# Antibody substitutions against a Clostridium DUF4176 protein

An arginine on a strand of the target, a DUF4176 domain-containing protein from Clostridium, met both chains of an antibody Fv. Every structure and binding effect described here was predicted by computation, not measured.

Target sequence: MVKLLPLGSVVIIDTEKSEKILIVGRLVRKDIDSNVFDYCGVRAPLGLNGEELVMFNHEDVKRLMFVGFQDEDELVYSATITKQREDVKKNNTKY

Starting design: VH: QVQLQESGPGLVKPSQTLSLTCSFSGFSLSIIAYEVGWIRQPSGKGLEWLAYIANYDIKGYNPSLKSRLTISKDTSKNQVSLKITSVTAADTAVYFCARTSDLNFDYWGQGTLVTVSS VL: DIQMTQSTSSLSASVGDRVTITCRASQRISNDLAWYQQKPGKAVKLLIYYASNLRSGVPSRFSGSGSGTDYTLTISSLQQEDFATYFCQQSYSTAYTFGQGTKLEIK

Backbone model:
Amino acid sequence: MVKLLPLGSVVIIDTEKSEKILIVGRLVRKDIDSNVFDYCGVRAPLGLNGEELVMFNHEDVKRLMFVGFQDEDELVYSATITKQREDVKKNNTKY
Amino acid sequence: QVQLQESGPGLVKPSQTLSLTCSFSGFSLSIIAYEVGWIRQPSGKGLEWLAYIANYDIKGYNPSLKSRLTISKDTSKNQVSLKITSVTAADTAVYFCARTSDLNFDYWGQGTLVTVSS
Amino acid sequence: DIQMTQSTSSLSASVGDRVTITCRASQRISNDLAWYQQKPGKAVKLLIYYASNLRSGVPSRFSGSGSGTDYTLTISSLQQEDFATYFCQQSYSTAYTFGQGTKLEIK
């Protein structure tokens, strides 16, 4: 099972550009008809500024700059979302 | 004390898969500041970075070799493995594993020679 | 990929000499550059990180400088143990690349 990063984690997803993304959502989709992404984020340090959220999957993460806050609530929720991810990815797999 | 040691097959036949293991001590990949990477050096030539792996199974590959490379880790054993498929004579090199700290390779193994030969 | 070029592949010098080794990046790399020393039979050593920071335990005769695309490693007074091959490496991109190396030989 793939363990997803906590909210508030900062990553780089582009090999050629060192653009930092702050993770603000997990297991998200743009609309009801689109596939589920592992993450959505905003560009650091700009934050939530009216631009479209960046949608990406765990496999797109190239570098981990910071791991977000982890408390008991996050540990419990992380176990739930890991299970949900497995179920969602099975249903969303298209070739 | 940080130490890394490579192990590999020594000799591999063309078209086979080359498997390498890095065993390390004195640190853990549960710490996000550290990565373990693989670098190779053909005889009399320069260094070529191959791959790295970090916490959360975050990994990167040399783009020119990506289709042939697989990196993995066993955090509880302090081991990192690299596989290179479909090897040729061009893959003959000394293979190093090394730790990064803030993206600088601060500790290296002594390297292991792998020869691809019929 | 970001290409790292060490224009000199081999350099001859005597003990006591001041030696400068150069490295050029194919684009600006924001000082994300390290220098390494390689000797036969020994583990590779990190000397300099972030272009100019001396790693703890490295002799003060080693220094790094440069910015943008052009970087240098300087050995202010060459010692017998400094005969080795020196590599630069960029970490600006997640696709790390090394220079071809500069072999420093005794004259």

Numbering runs sequentially along each chain, without an antibody scheme. Antibody residues are marked heavy or light, and all others belong to the target.

That arginine, Arg63, formed a salt bridge with heavy Glu35 and lay against heavy Leu103, light Thr94 and light Tyr96. Each variant was compared with the reference, the best design so far, initially the starting design.

## 1. Heavy Y52W

Heavy Y52W was predicted to be harmful. The CDR-H2 tyrosine had hydrogen-bonded to the backbone of Lys62. Tryptophan is bulkier and lacks the hydroxyl, so it may have been unable to keep that bond, although no reliable pose emerged to confirm this.

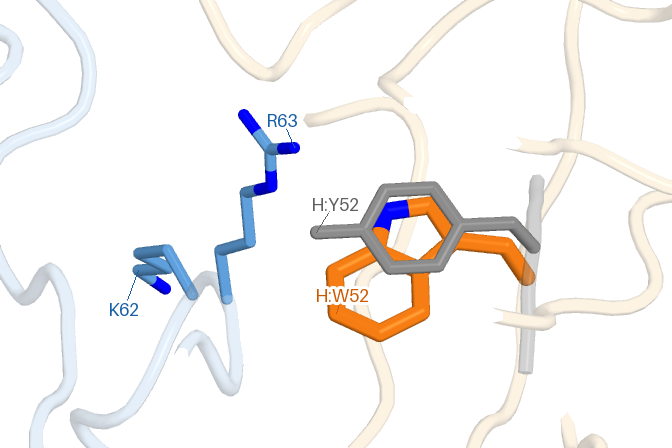
Heavy Y52W near Lys62 and Arg63, with the old side chain gray, the new one orange and target residues blue. Dashes in these pictures mark polar contacts in a single prediction; the text goes by what most predictions agree on, which may be fewer bonds.

## 2. Light Y96Q

With light Y96Q, predicted affinity fell. This CDR-L3 tyrosine had both hydrogen-bonded to Arg63 and rested against it. The variant could not be placed with confidence, but glutamine plausibly lacked the flat aromatic face that suits an arginine.

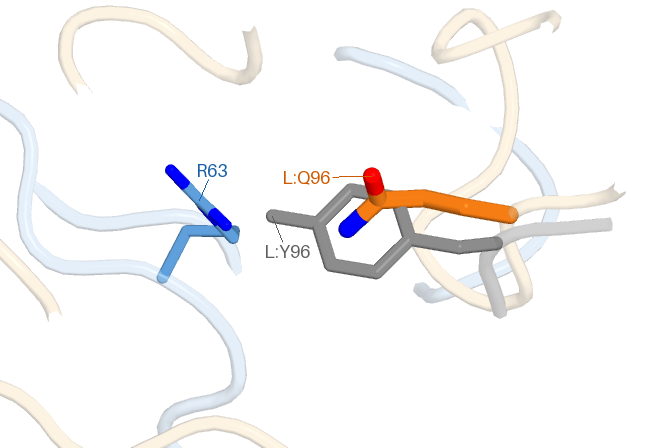
Light Y96Q beside Arg63.

## 3. Heavy N55G

Heavy N55G scored above the reference and was carried forward. The CDR-H2 asparagine had made no steady contact, and glycine only grazed Leu64. Nearby, heavy Ala33 settled against Leu64, Met65 and Phe66, while heavy Ile32 lost its packing with Leu64 and Val67. Heavy Lys66 also left the like-charged Lys62. Glycine's flexibility may have allowed this rearrangement.

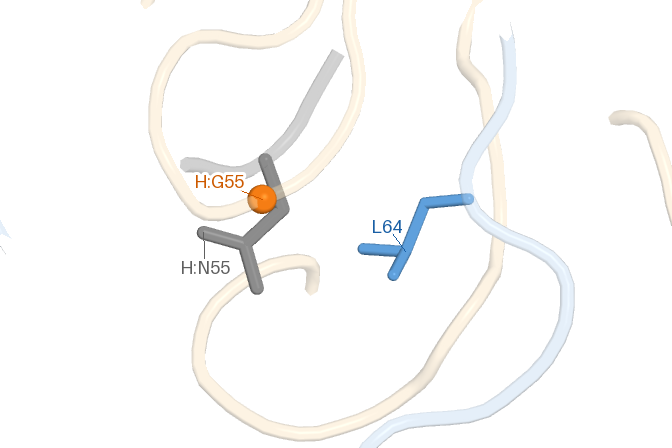
Heavy N55G beside Leu64.

## 4. Light D32N

The predicted effect of light D32N was negative. Neither residue held a steady target contact from this CDR-L1 position. Light Thr94 lost a backbone hydrogen bond with Thr15, while Arg63 gained polar partners. These mixed changes did not explain the cost of removing the charge.

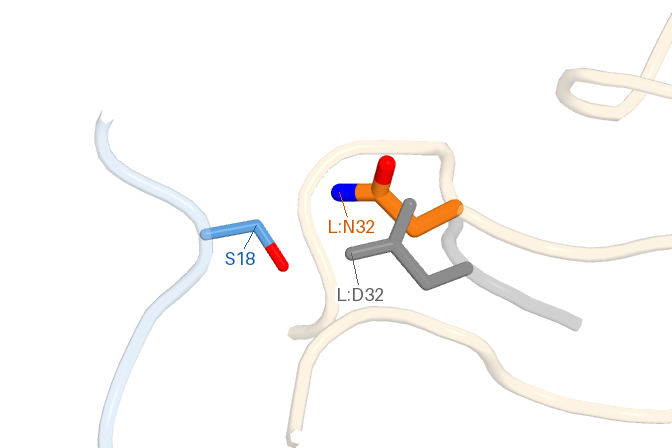
Light D32N near Ser18.

## 5. Heavy L103V

Heavy L103V was predicted to be severely damaging. Leucine had reached from CDR-H3 to Arg63 and Met65, whereas valine gave no dependable pose. Shorter and branched close to the backbone, it probably could not cover the same surface.

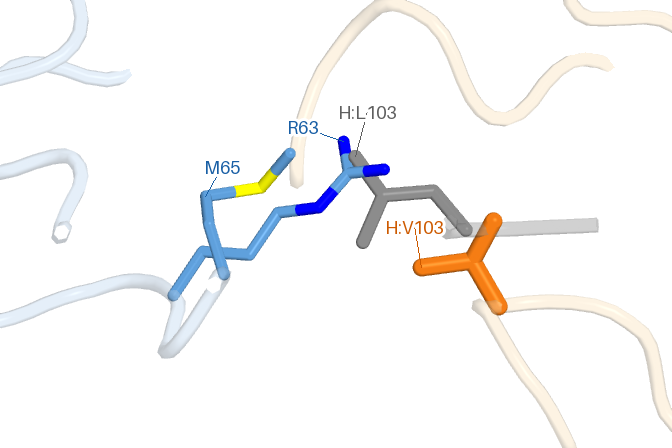
Heavy L103V beside Arg63 and Met65.

## 6. Heavy A33F

Heavy A33F scored far below the reference. The CDR-H1 alanine had nestled against Leu64, Met65 and Phe66. Although that surface is hydrophobic, a phenyl ring probably overfilled a space suited to a methyl group. The variant's placement remained uncertain.

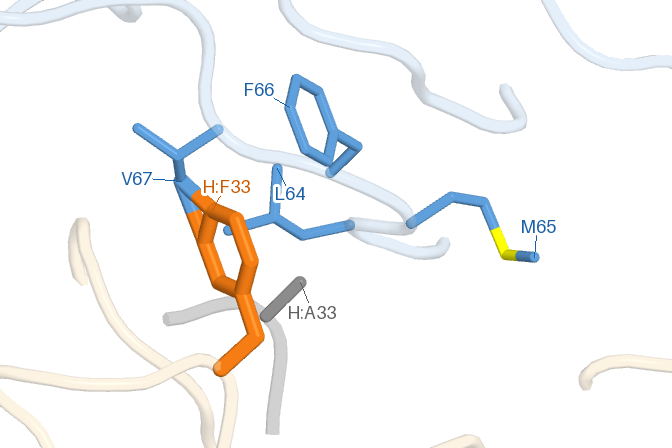
Heavy A33F with Leu64, Met65, Phe66 and Val67.

## 7. Light S93W

Predicted affinity fell with light S93W. The CDR-L3 serine had made a backbone hydrogen bond to Arg63. Tryptophan instead bonded to the backbone of Thr15 and leaned on Thr15 and Glu16, but light Thr94 and light Tyr92 lost their respective contacts with those residues. The large ring apparently gained contacts at its neighbours' expense.

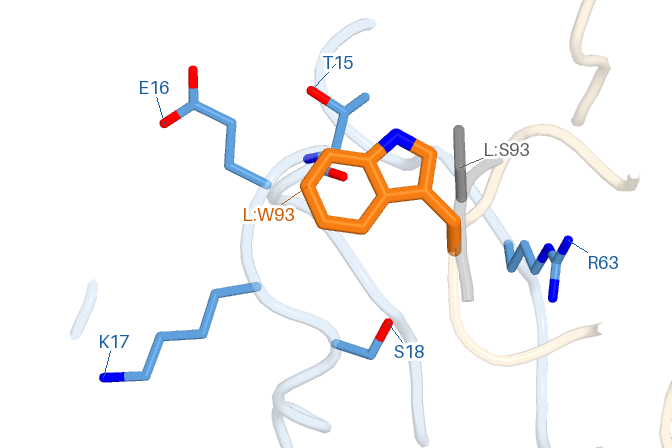
Light S93W with Thr15, Glu16, Lys17, Ser18 and Arg63.

## 8. Light D32N and light T94Y

Together, light D32N and light T94Y were predicted to be very harmful. The CDR-L3 threonine had fitted among Thr15, Lys62 and Arg63, bonding backbone to backbone with Thr15. Tyrosine may have crowded this junction, but there was no trustworthy pose, and light D32N had already been unfavorable alone.

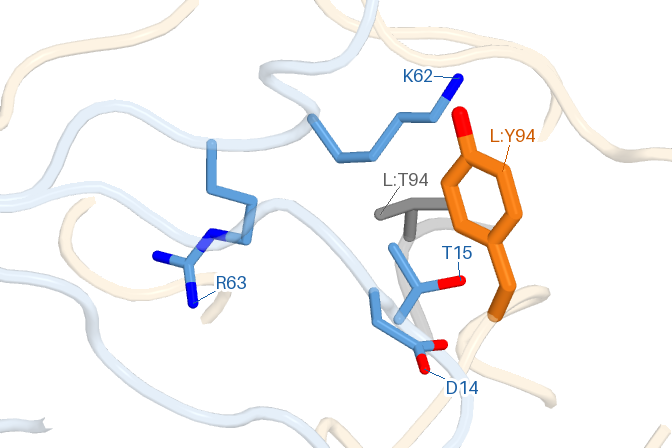
Light T94Y with Asp14, Thr15, Lys62 and Arg63.

## 9. Heavy I32G

Heavy I32G was predicted to be advantageous, and this variant became the reference. Both residues merely brushed Val67 from CDR-H1, suggesting an indirect benefit, perhaps through loop flexibility. Arg63 gained a salt bridge with heavy Glu35 and packing from heavy Tyr52. Meanwhile, light Tyr92 shifted from Glu16 to Ser18, and heavy Ala33 released Phe66.

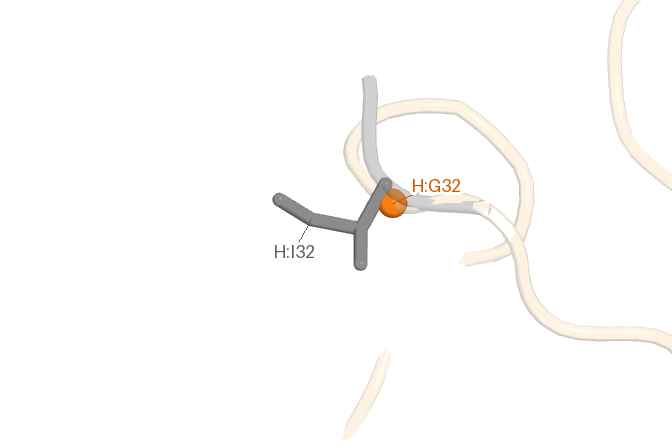
Heavy I32G, with no target residue close enough to draw.

## 10. Heavy A33M and heavy Y56V

Combining heavy A33M with heavy Y56V made predicted affinity fall steeply. The alanine had touched Leu64 and Met65, while the CDR-H2 tyrosine had spread across Lys3, Leu4, Leu5, Pro6 and Val67. Methionine may have been too large and valine too small, but their effects could not be separated, and the complex was not reliably modelled.

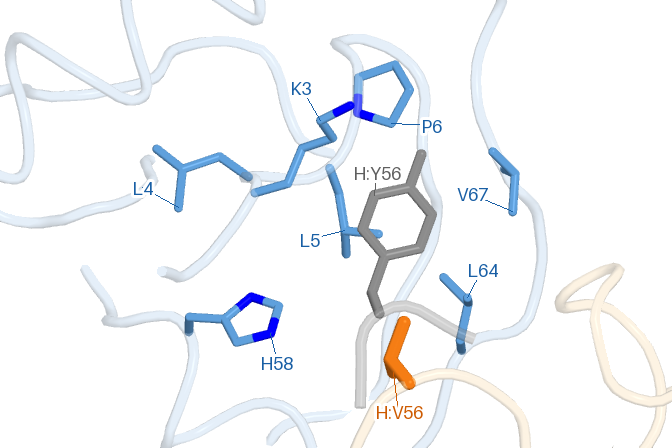
Heavy Y56V with Lys3 through Pro6, His58, Leu64 and Val67.

## 11. Heavy S30G

Heavy S30G was predicted to be harmless but brought no gain, so it was not kept. Neither residue steadily engaged the target from this CDR-H1 position. Changes elsewhere may have balanced: heavy Ala54 gained packing with Leu64, heavy Tyr56 traded Val67 for a hydrogen bond to Gln70, and light Thr94 lost contacts with Thr15 and Arg63.

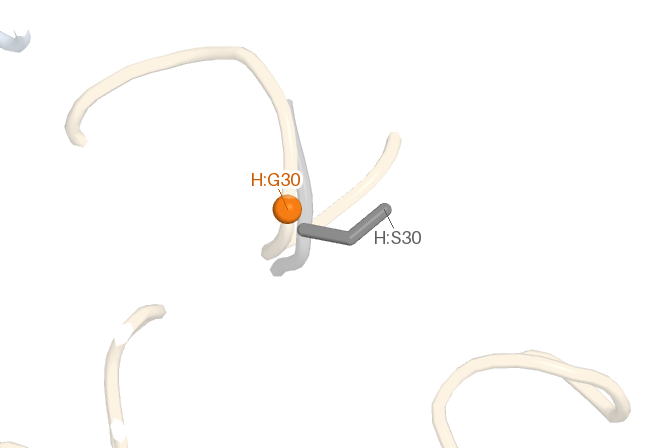
Heavy S30G, with no target residue near enough to show.

## 12. Heavy A54V

The predicted effect of heavy A54V was strongly negative. The CDR-H2 alanine had only skimmed Leu64, whereas valine pressed against it. Light Tyr92 also gained contact with Glu16, but heavy Ile58 lost its packing with Arg63. The branched side chain may have displaced the loop, although the contacts hardly explained so large a penalty.

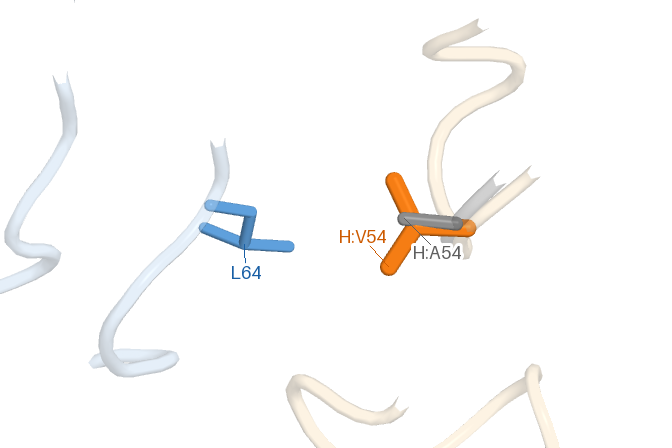
Heavy A54V beside Leu64.

## 13. Heavy G32P and light Y92R

The variant carrying heavy G32P and light Y92R scored far below the reference. The glycine had lain lightly against Val67, and the CDR-L3 tyrosine against Ser18. Proline restricts the backbone, and arginine replaces a ring with a flexible, charged chain. Either could have been responsible, and no convincing pose was obtained.

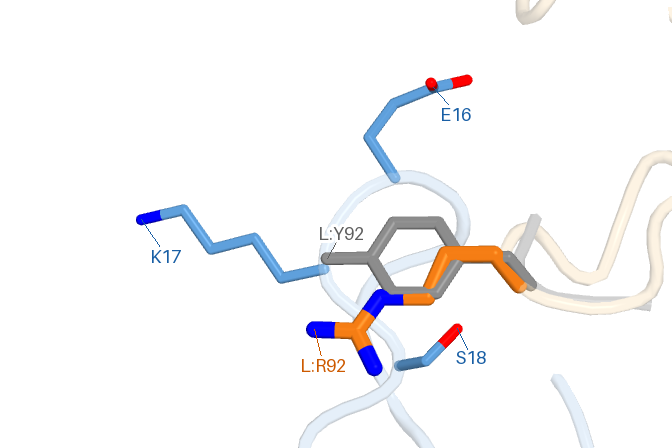
Light Y92R near Glu16, Lys17 and Ser18.

## 14. Heavy Y56M

Heavy Y56M was predicted to be highly damaging. Methionine kept the backbone hydrogen bond to His58, but of the tyrosine's broad packing only Leu5 remained. Arg63 also lost interactions with heavy Glu35, light Thr94 and light Tyr96. A narrow hydrophobic chain seemed a poor substitute for a ring across the target's N-terminal loop.

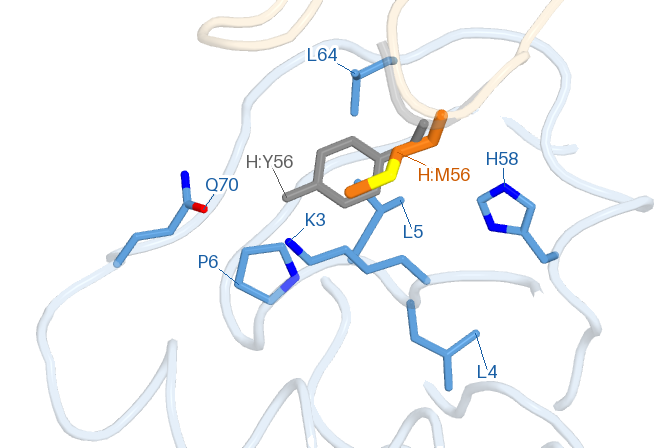
Heavy Y56M with Lys3 through Pro6, His58, Leu64 and Gln70.

## 15. Heavy Y56F

Heavy Y56F was predicted to be tolerated, scoring about level with the reference, which stayed unchanged. Phenylalanine preserved the packing from Lys3 through Pro6 and with Val67, as well as the backbone bond to His58. Set beside methionine, this suggested that the ring mattered much more than the hydroxyl.

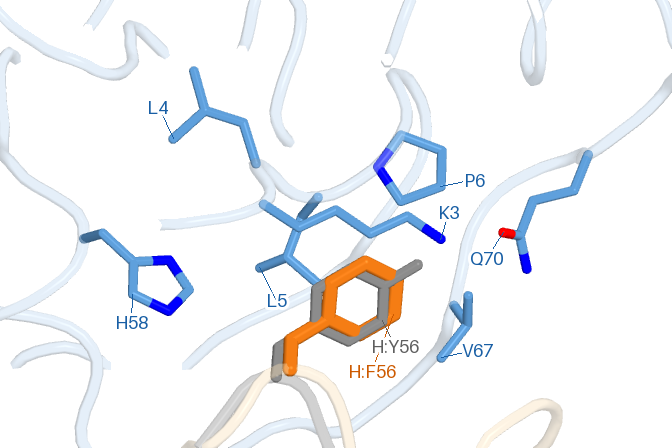
Heavy Y56F with Lys3 through Pro6, His58, Val67 and Gln70.

## 16. Heavy G55N and heavy L103F

With heavy G55N and heavy L103F, predicted affinity rose, and both were carried forward. The restored asparagine grazed Leu64 and Val67, while phenylalanine, like leucine, lay against Arg63 and Met65. Heavy Tyr56 gained a hydrogen bond to Gln70, although some packing was lost elsewhere and heavy Lys66 again approached Lys62. An aromatic face can suit both arginine and methionine, but neither substitution was tested alone on this reference, so the credit remained shared.

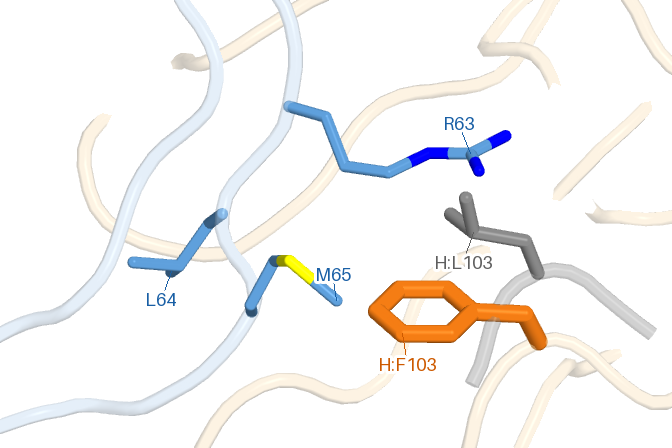
Heavy L103F beside Arg63, Leu64 and Met65.

## 17. Heavy Y56S and heavy K59Q

Heavy Y56S with heavy K59Q had a strongly negative predicted effect. Serine retained the backbone bond to His58 but lost the ring's packing and the bond to Gln70. Glutamine gave up the CDR-H2 lysine's faint contacts with Val61 and Lys62. Loss of the ring fitted the earlier pattern, though the pairing left each contribution unresolved.

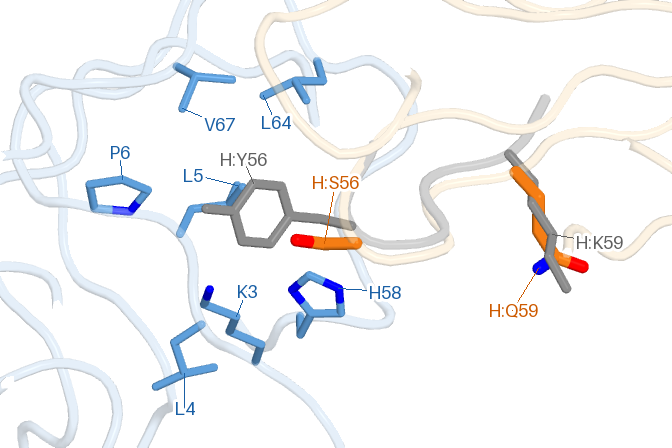
Heavy Y56S and heavy K59Q with Lys3 through Pro6, His58, Leu64 and Val67.

## What the predictions favored

Variant 16 was the best overall and scored far above the start. Because heavy position 55 had returned to asparagine, it differed from the start only by heavy I32G and heavy L103F.

Final design: VH: QVQLQESGPGLVKPSQTLSLTCSFSGFSLSIGAYEVGWIRQPSGKGLEWLAYIANYDIKGYNPSLKSRLTISKDTSKNQVSLKITSVTAADTAVYFCARTSDFNFDYWGQGTLVTVSS VL: DIQMTQSTSSLSASVGDRVTITCRASQRISNDLAWYQQKPGKAVKLLIYYASNLRSGVPSRFSGSGSGTDYTLTISSLQQEDFATYFCQQSYSTAYTFGQGTKLEIK

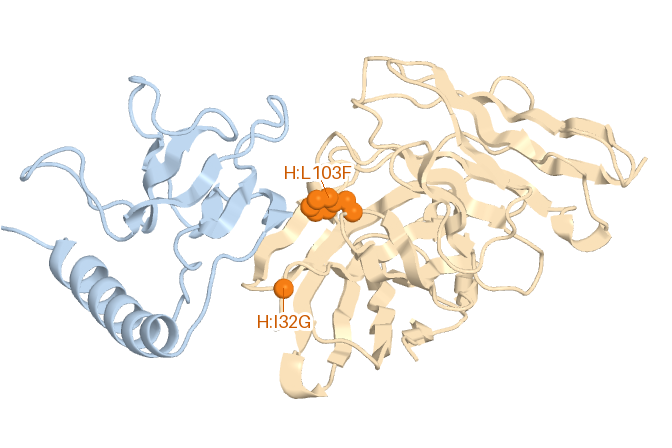
The final complex, with the target pale blue, the antibody pale orange and side chains that differ from the start as orange spheres.

The predictions favored surrounding Arg63 with packing surfaces and hydrogen bonds. Heavy Phe103, heavy Ile58, light Thr94 and light Tyr96 lay against it, while light Tyr96 and the backbones of light Ser91, Ser93 and Thr94 bonded to it. Next to it, heavy Tyr52 held the backbone of Lys62. The patch formed by the N-terminal loop and Val67 called for an aromatic ring at heavy position 56, where tyrosine and phenylalanine served about equally.

Around these contacts, the predictions favored small residues: glycine at heavy position 32, alanine at heavy positions 33 and 54 facing Leu64, and serine at light position 93. They argued against adding bulk at the two alanines or that serine, shortening heavy position 103, neutralizing light Asp32, enlarging heavy Tyr52 to tryptophan, or removing the rings of heavy Tyr56 and light Tyr96.